Target, a lipoyl-binding domain-containing protein from Corynebacterium: MDIHAPFAGIVRFAVADGQNVATGDRLAVVEATKLESAVDAPGPGVVHRGAVEDFARIDGGDLLLSLGEG

Starting design, an 83-residue minibinder: DYSNLAPVVKIRADGEEYKIYFDPKKEQFAIFEPGEDEPIYFETKEELLERLKKAFPDHPEIAKSVVAENIDKEELLNIFKNN

Computed backbone of the complex, before any changes:
């Protein structure tokens, strides 16, 4: 399952590549002017981080990470 | 009891937090408005989109981006079919 940015901003990840998460665990936070969004796990899985690094500038709809089977 | 809701996204704007979930039993999206303990349910993405536009009038792009990228009913249902 792919996890996308809700809007343009600066991303900070709360999880590492290969980390196991449960439903509701914090995955990332995206910050913009007067806006912030928490992106939490919609279900359990193993985190697969792509090329996006902490504190990277991203656009809305950019792929942040994926949840898969471990 | 709302423990069965799947989180989609939480957005804080101007000090107010909106929490968006998906209810797999109802097959509907739900929003907890700021300070509310009970959600408002929406039958369609279009209804959810219109509500988000009203919630973020200074950021209309958020409603479109969130609905288009983060609220995919079929993808969310697949999570619960595989669990």
């Amino acid at each position: 399952m792919d996890i996308h940015a809700p809007f343009a901003g600066i991303v900070r990840f709360a999880v590492a590549d290969g980390q196991n998460v449960a439903t509701g665990d914090r995955l990332a936070v995206v910050e913009a002017t007067k806006l912030e969004s928490a992106v939490d796990a919609p279900g359990p899985g193993v985190v697969h981080r792509g090329a996006v690094e902490d504190f990277a500038r991203i656009d809305g709809g950019d792929l942040l990470l994926s949840l898969g089977e471990g | 009891d709302y423990s069965n809701l799947a989180p989609v996204v939480k957005i804080r704007a101007d000090g107010e937090e909106y929490k968006i979930y998906f209810d797999p039993k109802k097959e509907q999206f739900a929003i907890f408005e700021p300070g509310e303990d009970e959600p408002i349910y929406f039958e369609t993405k279009e209804e959810l989109l219109e509500r988000l536009k009203k919630a973020f009038p200074d950021h209309p792009e958020i409603a479109k981006s969130v609905v288009a990228e983060n609220i995919d009913k079929e993808e969310l249902l697949n999570i619960f079919k595989n669990n």

The site centers on an exposed target strand, which pairs with the binder's first strand through backbone hydrogen bonds between target Lys34 and Ala38. The binder's second helix lies against target His4, Pro6, Phe7 and Leu35, and its third helix covers target Met1 and Pro42.

All structures and effects here come from comparing computed models, and none is measured. Each mutant is built on the working design, the best binder so far.

## Arg12Pro and Ile62Leu

Arg12, in the binder's first strand, packs against target Glu36 and pairs with its backbone, while binder Ile62 rests on target Phe7 and Leu35. With Arg12Pro and Ile62Leu, the binder is predicted to bind far less tightly. No reliable complex emerges. Proline lacks the amide hydrogen used in strand pairing, a plausible cause, though the leucine may contribute.

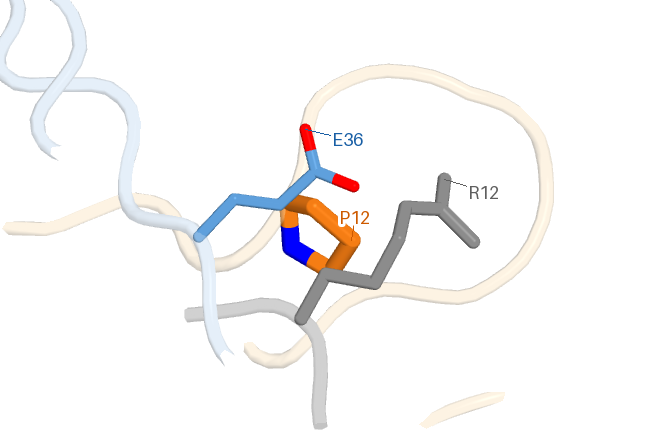
Arg12Pro overlaid on the earlier pose beside target Glu36, with the old side chain gray, the new one orange and the target blue. Each close-up shows one of several predicted models, with close polar atoms joined by dashes; the discussion ignores those that don't recur across predictions.

## Pro7Gly and Val9His

In the same binder strand, Pro7 meets target Thr23, Asp40 and Pro42, and Val9 meets target Pro6. The predicted binding verdict for Pro7Gly with Val9His: much worsened. The binder cannot be placed with confidence. A flexible glycine and a larger, polar histidine could each disturb the strand's compact packing.

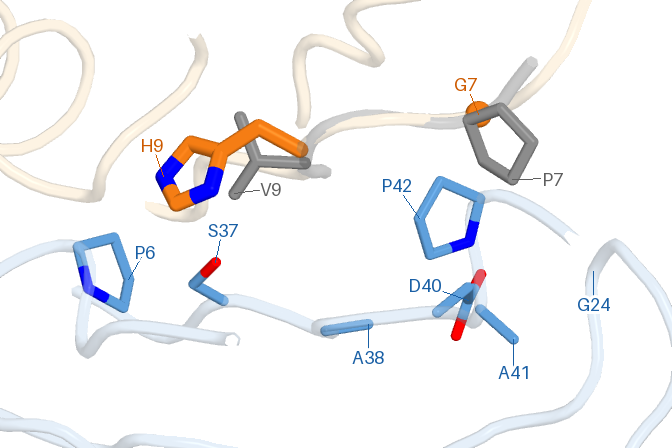
Pro7Gly and Val9His overlaid on the earlier pose, near target Pro6, Asp40 and Pro42.

## Arg12Ile and Asn83Ile

These mutations replace the arginine paired with target Glu36 and the binder's last residue, which grazes target Pro44. The computed call is far worse, and the binding mode is uncertain. Isoleucine can still form backbone hydrogen bonds, so the arginine side chain may itself matter near the acidic Glu36, although its effect is not isolated.

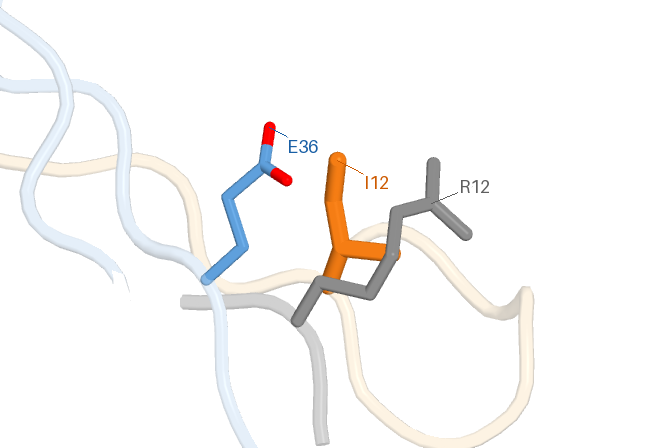
Arg12Ile beside target Glu36.

## Pro7Phe and Arg12Asn

Binder Pro7 sits against target Thr23, Asp40 and Pro42 at one end of the paired strand, and binder Arg12 holds target Glu36 at the other. With Pro7Phe and Arg12Asn, modelled binding is much weaker. There is no dependable pose to inspect, but crowding by the ring and loss of the long, positive side chain are both plausible.

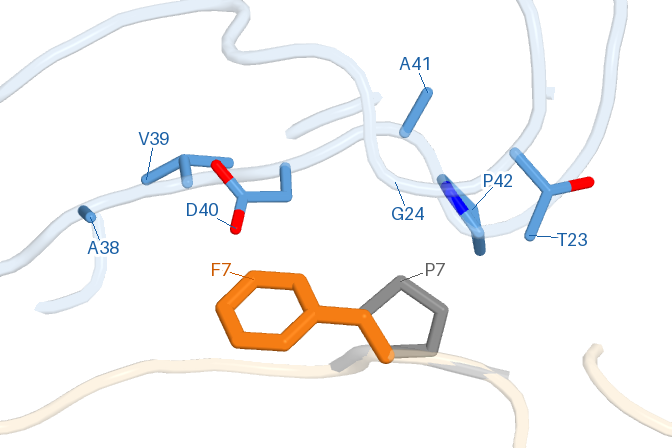
Pro7Phe overlaid on the earlier pose, near target Thr23, Asp40 and Pro42.

## Lys10Ser

Binder Lys10 forms a salt bridge with target Asp40, lies near the like-charged target Arg26, and hydrogen-bonds through its backbone to target Ser37 and Ala38. The predicted verdict for Lys10Ser: about steady. Serine keeps the backbone bonds and drops both charge interactions, which may roughly cancel. The working design keeps lysine.

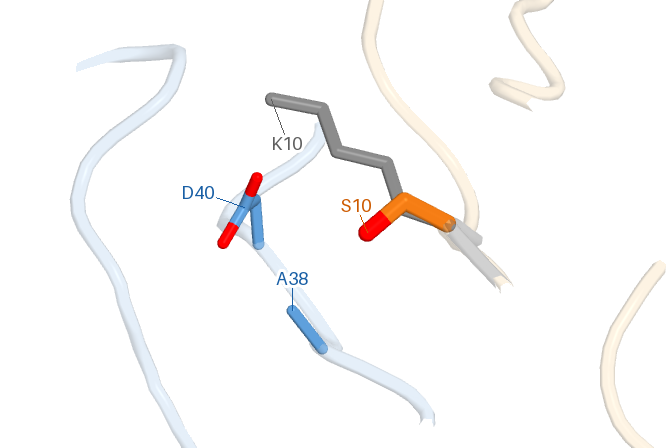
Lys10Ser beside target Ala38 and Asp40.

## Ala6Tyr and Asn83Ser

Binder Ala6 and Asn83 only brush the target, at Pro42 and Pro44 respectively. For Ala6Tyr with Asn83Ser, the computed call is worse. The complex is too uncertain to yield contacts. Tyrosine may be too large for the start of the strand, but the serine cannot be ruled out.

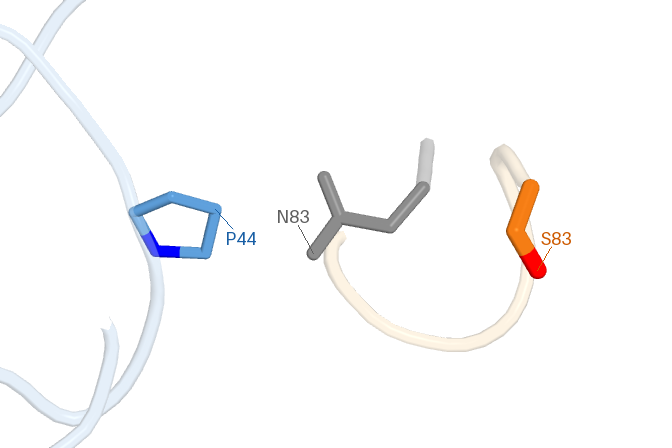
Asn83Ser overlaid on the earlier pose beside target Pro44.

## His59Tyr and Asn83Met

His59, in a binder loop, leans on target Leu35, while binder Asn83 lies just within reach of target Pro44. With His59Tyr and Asn83Met, the binder is expected to bind less tightly. It finds no convincing placement, so contacts cannot explain the loss or assign it to either mutation.

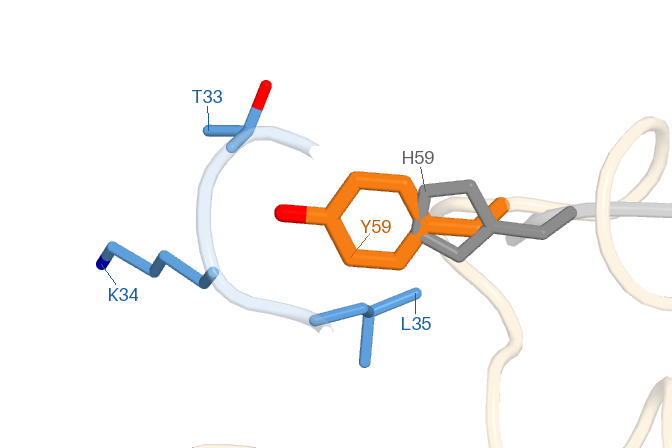
His59Tyr near target Thr33, Lys34 and Leu35.

## Pro7Tyr

This mutation alone replaces the proline nestled against target Thr23, Asp40 and Pro42. The predicted verdict: greatly worsened, with no trustworthy pose. Since the glycine and phenylalanine mutants also fare badly, albeit with other mutations present, the position probably needs proline's combination of small size and rigidity.

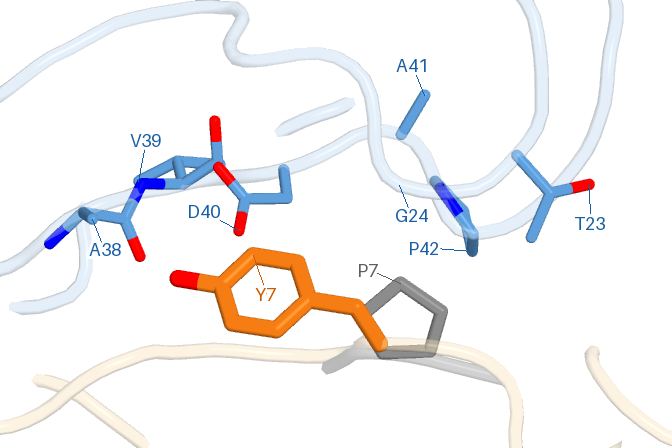
Pro7Tyr overlaid on the earlier pose, near target Thr23, Asp40 and Pro42.

## Ala6Asp and Val9Gly

Binder Ala6 skims target Pro42, and binder Val9 packs against target Pro6. For Ala6Asp with Val9Gly, the computed call is far worse. The binder's position is unresolved. Glycine removes a nonpolar side chain that favors strands, and aspartate brings charge toward a nonpolar ring, so either could be responsible.

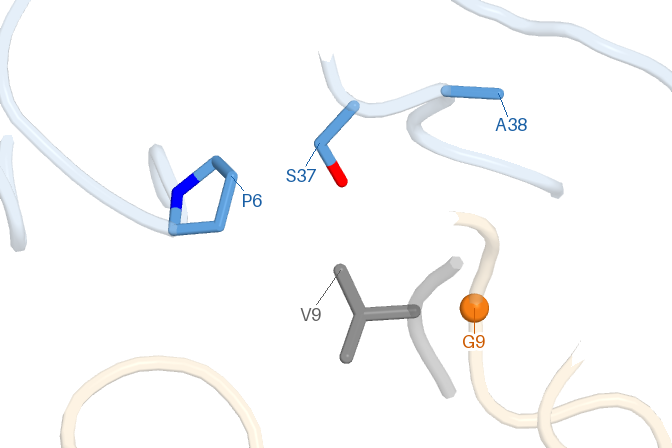
Val9Gly near target Pro6, Ser37 and Ala38.

## Ser65Asp

Ser65, in the binder's second helix, touches target Pro6 and hydrogen-bonds to its backbone. With Ser65Asp, predicted binding is weaker, and no clear pose remains. Serine can donate a hydrogen bond to a backbone carbonyl, whereas a charged aspartate cannot and is probably repelled.

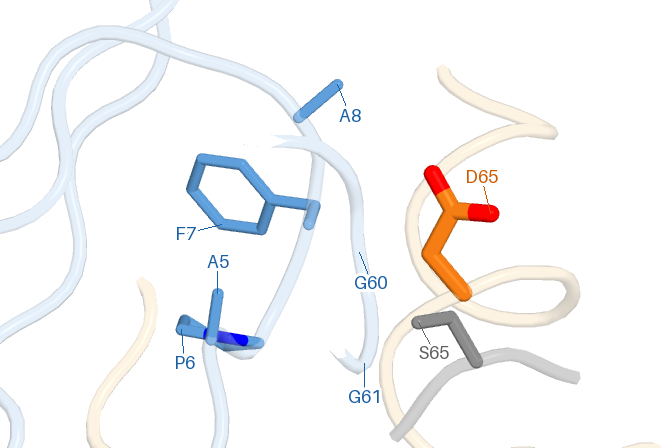
Ser65Asp near target Pro6, Phe7, Gly60 and Gly61.

## Ile79Tyr and Phe80Leu

In the binder's third helix, Ile79 rests on target Met1 and Pro42, and Phe80 makes only glancing contact with that proline. The predicted verdict for Ile79Tyr with Phe80Leu: greatly improved.

Tyr79 spans target Met1, Gly43, Pro44 and Leu67 and hydrogen-bonds to the Pro44 backbone, while Leu80 stays marginal. Elsewhere, binder Ala6 settles onto target Pro42, and binder Arg12 gains a salt bridge with target Glu36. The tyrosine's broad ring and polar tip offer a likely explanation, though the two mutations are not separated. Both enter the working design.

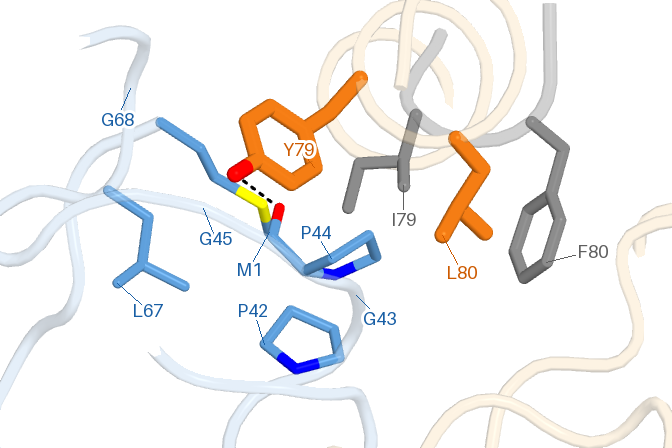
Ile79Tyr and Phe80Leu near target Met1, Pro42, Gly43, Pro44 and Leu67.

## Ser65Asp with Tyr79 and Leu80

In the updated working design, Ser65 only lightly touches target Ala5, Pro6, Gly60 and Gly61. The computed call on Ser65Asp here is far worse. Again no reliable complex forms, suggesting that this backbone-lined spot tolerates a carboxylate poorly even when serine makes little contact.

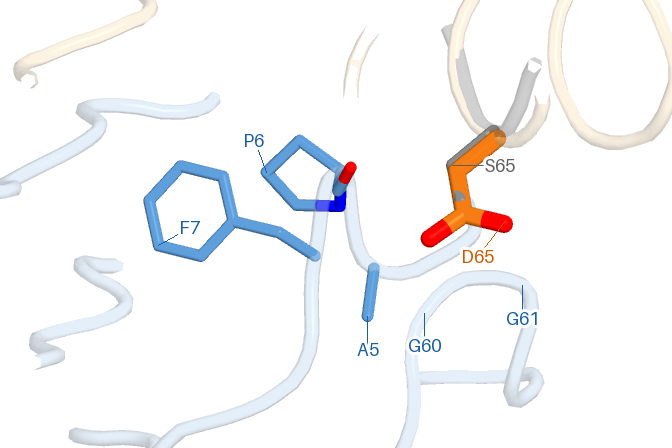
Ser65Asp overlaid on the earlier pose, near target Ala5, Pro6, Gly60 and Gly61.

## Asn70Tyr and Glu75Tyr

Binder Asn70 packs against target His4 and bonds to its backbone. Binder Glu75 lies on target Met1 and bonds to the backbone of target Asp2. With Asn70Tyr and Glu75Tyr, the binder is predicted to hold less tightly. Tyr70 still touches His4 but loses the hydrogen bond, while Tyr75 keeps the packing and bonds to the backbones of target Met1 and Asp2. The lost bond at position 70 is a possible cause.

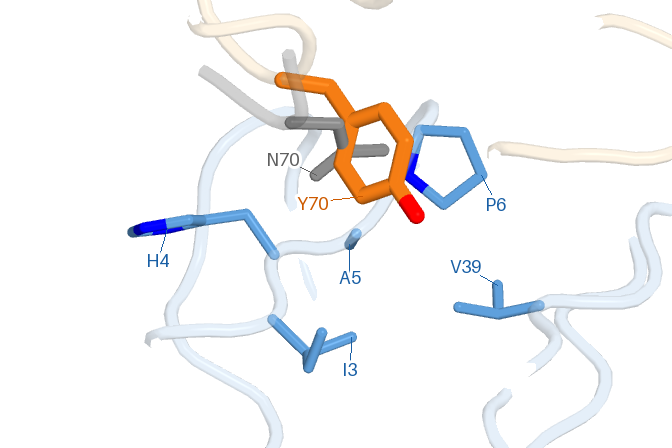
Asn70Tyr near target His4, Ala5 and Pro6.

## Glu75His

Here only the glutamate contacting target Met1 and Asp2 changes. The predicted verdict for Glu75His: essentially steady. Histidine makes no lasting target contact, while binder Asn83 gains packing on target Pro44. The glutamate's contacts therefore seem dispensable, or their loss is offset. Glu75 stays in the working design.

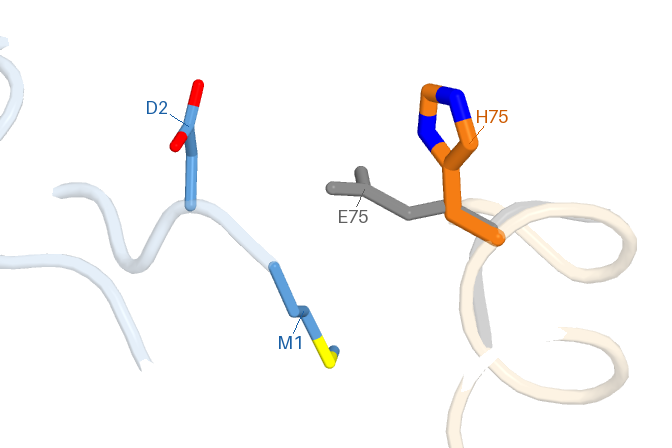
Glu75His beside target Met1 and Asp2.

## Lys10Ile

Binder Lys10 still bridges to target Asp40, near target Arg26, and bonds to target Ser37 and Ala38. For Lys10Ile, the computed call is worse. Isoleucine keeps the backbone bonds and loses the salt bridge, just as the tolerated serine does, so that loss alone is an incomplete explanation. A branched, nonpolar group may suit these charged surroundings poorly, or the changed working design may matter.

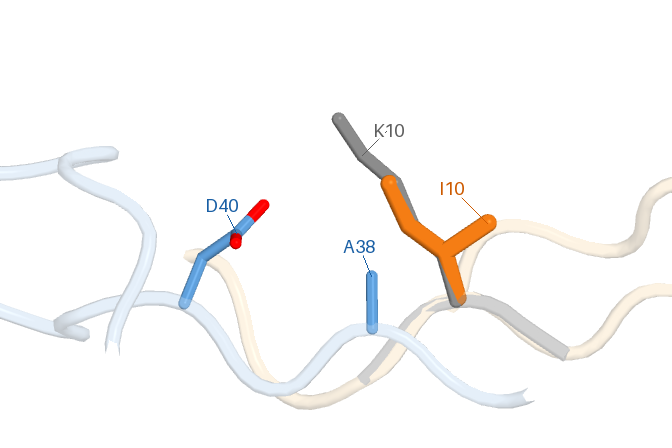
Lys10Ile beside target Ala38 and Asp40.

## Ala6Pro

Binder Ala6 now packs against target Pro42. With Ala6Pro, modelled binding is far weaker, and the binder has no well-defined placement. A proline directly before binder Pro7 probably distorts the start of the pairing strand.

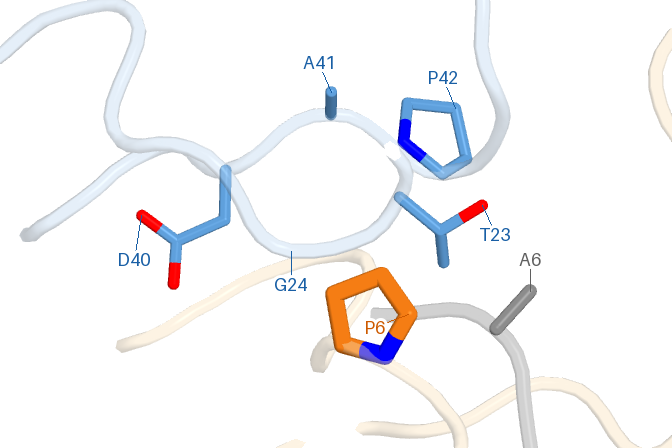
Ala6Pro overlaid on the earlier pose, near target Thr23, Asp40 and Pro42.

## Glu69Ala

Glu69, in the binder's second helix, presses against target His4 and Gly61. The predicted verdict for Glu69Ala: greatly improved.

Alanine only grazes target His4, Ala5, Pro6 and Gly61, but its neighbors gain. Binder Ser65 recovers its hydrogen bond to target Pro6 and packs against target Phe7, and binder Val66 gains a backbone hydrogen bond with that same proline. Removing a long, charged side chain probably lets the helix seat more closely. Ala69 joins the working design.

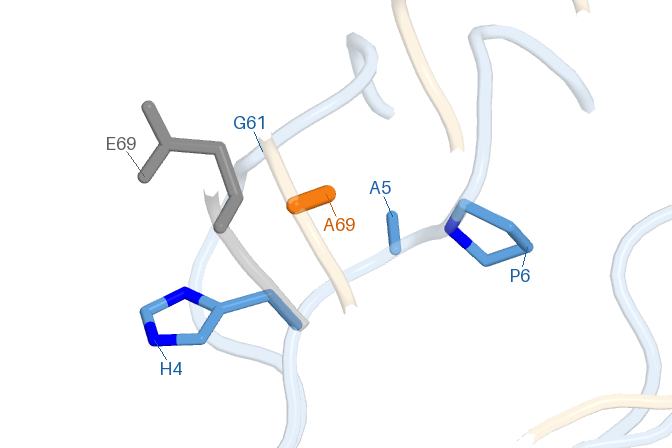
Glu69Ala near target His4, Ala5, Pro6 and Gly61.

## Ala6Ile and Pro7Val

Binder Ala6 and Pro7 both rest on target Pro42. For Ala6Ile with Pro7Val, the computed call is far worse. Ile6 keeps that contact, but Val7 has no stable partner. Further along, binder Val9 and Arg12 lose their packing on target Pro6 and Glu36, while binder Lys10 and Ile11 gain packing on target Ala38 and Phe7. The strand seems to shift into a poorer fit.

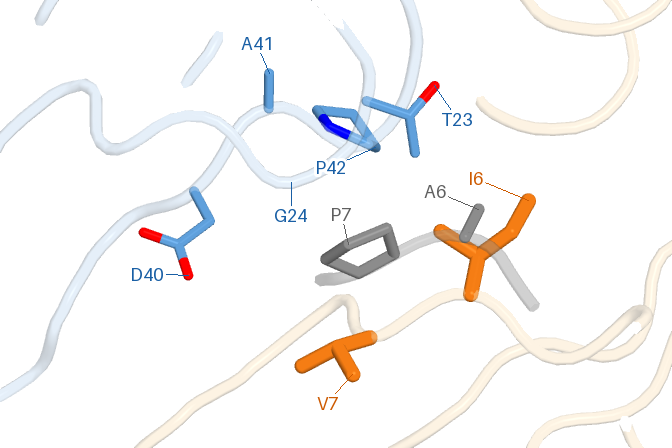
Pro7Val and Ala6Ile near target Thr23, Asp40 and Pro42.

## Val66Ala and Tyr79Phe

Binder Val66 packs against target Pro6 and shares a backbone bond with it. Binder Tyr79 covers target Met1, Gly43 and Leu67 and bonds to the backbone of target Pro44. With Val66Ala and Tyr79Phe, the binder is predicted to bind far less tightly.

Ala66 touches target Pro6 and Gly60, and Phe79 keeps the ring's contacts and adds target Pro42, but both hydrogen bonds disappear. Binder Arg12, Ile62 and Asn70 also lose packing on target Glu36, Phe7 and Pro6 respectively. The missing hydroxyl, the smaller side chain at 66, or both may loosen the wider interface.

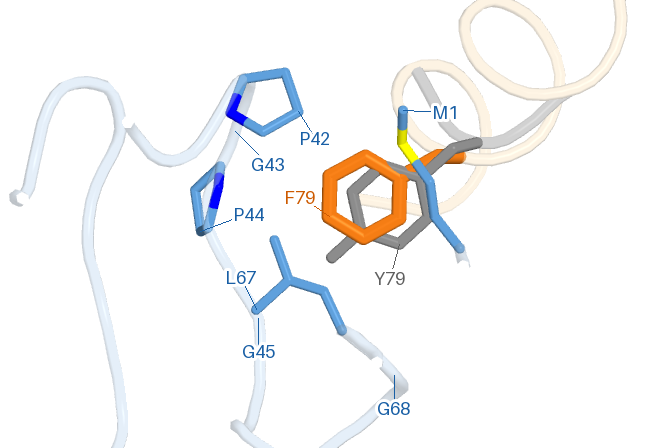
Tyr79Phe near target Met1, Pro42, Gly43, Pro44 and Leu67.

## The resulting design

The best design carries Glu69Ala, Ile79Tyr and Phe80Leu. It has a confidently modelled interface and is predicted to bind far better than the start.

Its sequence: DYSNLAPVVKIRADGEEYKIYFDPKKEQFAIFEPGEDEPIYFETKEELLERLKKAFPDHPEIAKSVVAANIDKEELLNYLKNN

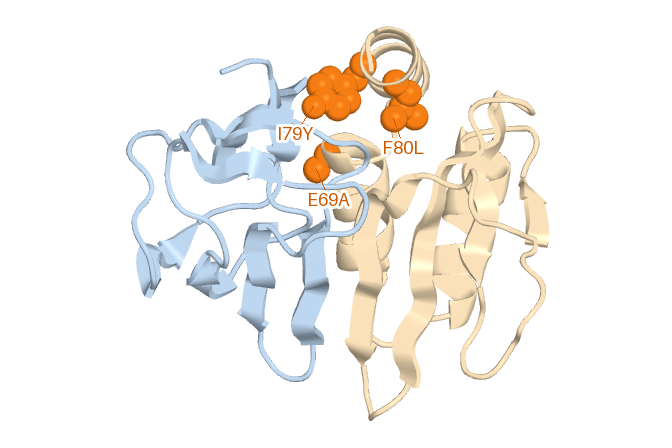
The whole final complex, with the target pale blue, the binder pale orange and the side chains that differ from the start as orange spheres.

The predictions favor a binder strand paired with target Glu36 to Ala38. On that binder strand, they favor a small Ala6 and a rigid Pro7 against target Pro42, a nonpolar Val9 against target Pro6, and a long, positive Arg12 at target Glu36. Binder position 10 appears to prefer a polar residue.

In the binder's second helix, they favor nonpolar Ile62 and Val66 over target Leu35, Phe7 and Pro6, a small hydrogen-bond donor at 65, a small uncharged residue at 69, and Asn70 reaching the backbone of target His4. In the third helix, they favor Tyr79, alongside Leu80, with its ring on target Met1 and Leu67 and a hydrogen bond to target Pro44. Binder position 75 looks more forgiving. The preferences at 9, 12, 62, 66, 70, 79 and 80 rest on paired mutations and are less certain.

The predictions argue against new prolines or glycines in the binder's pairing strand, bulky residues at 6 and 7, isoleucine at 10, and acidic side chains at 65 or 69, where the helix comes close to the target backbone.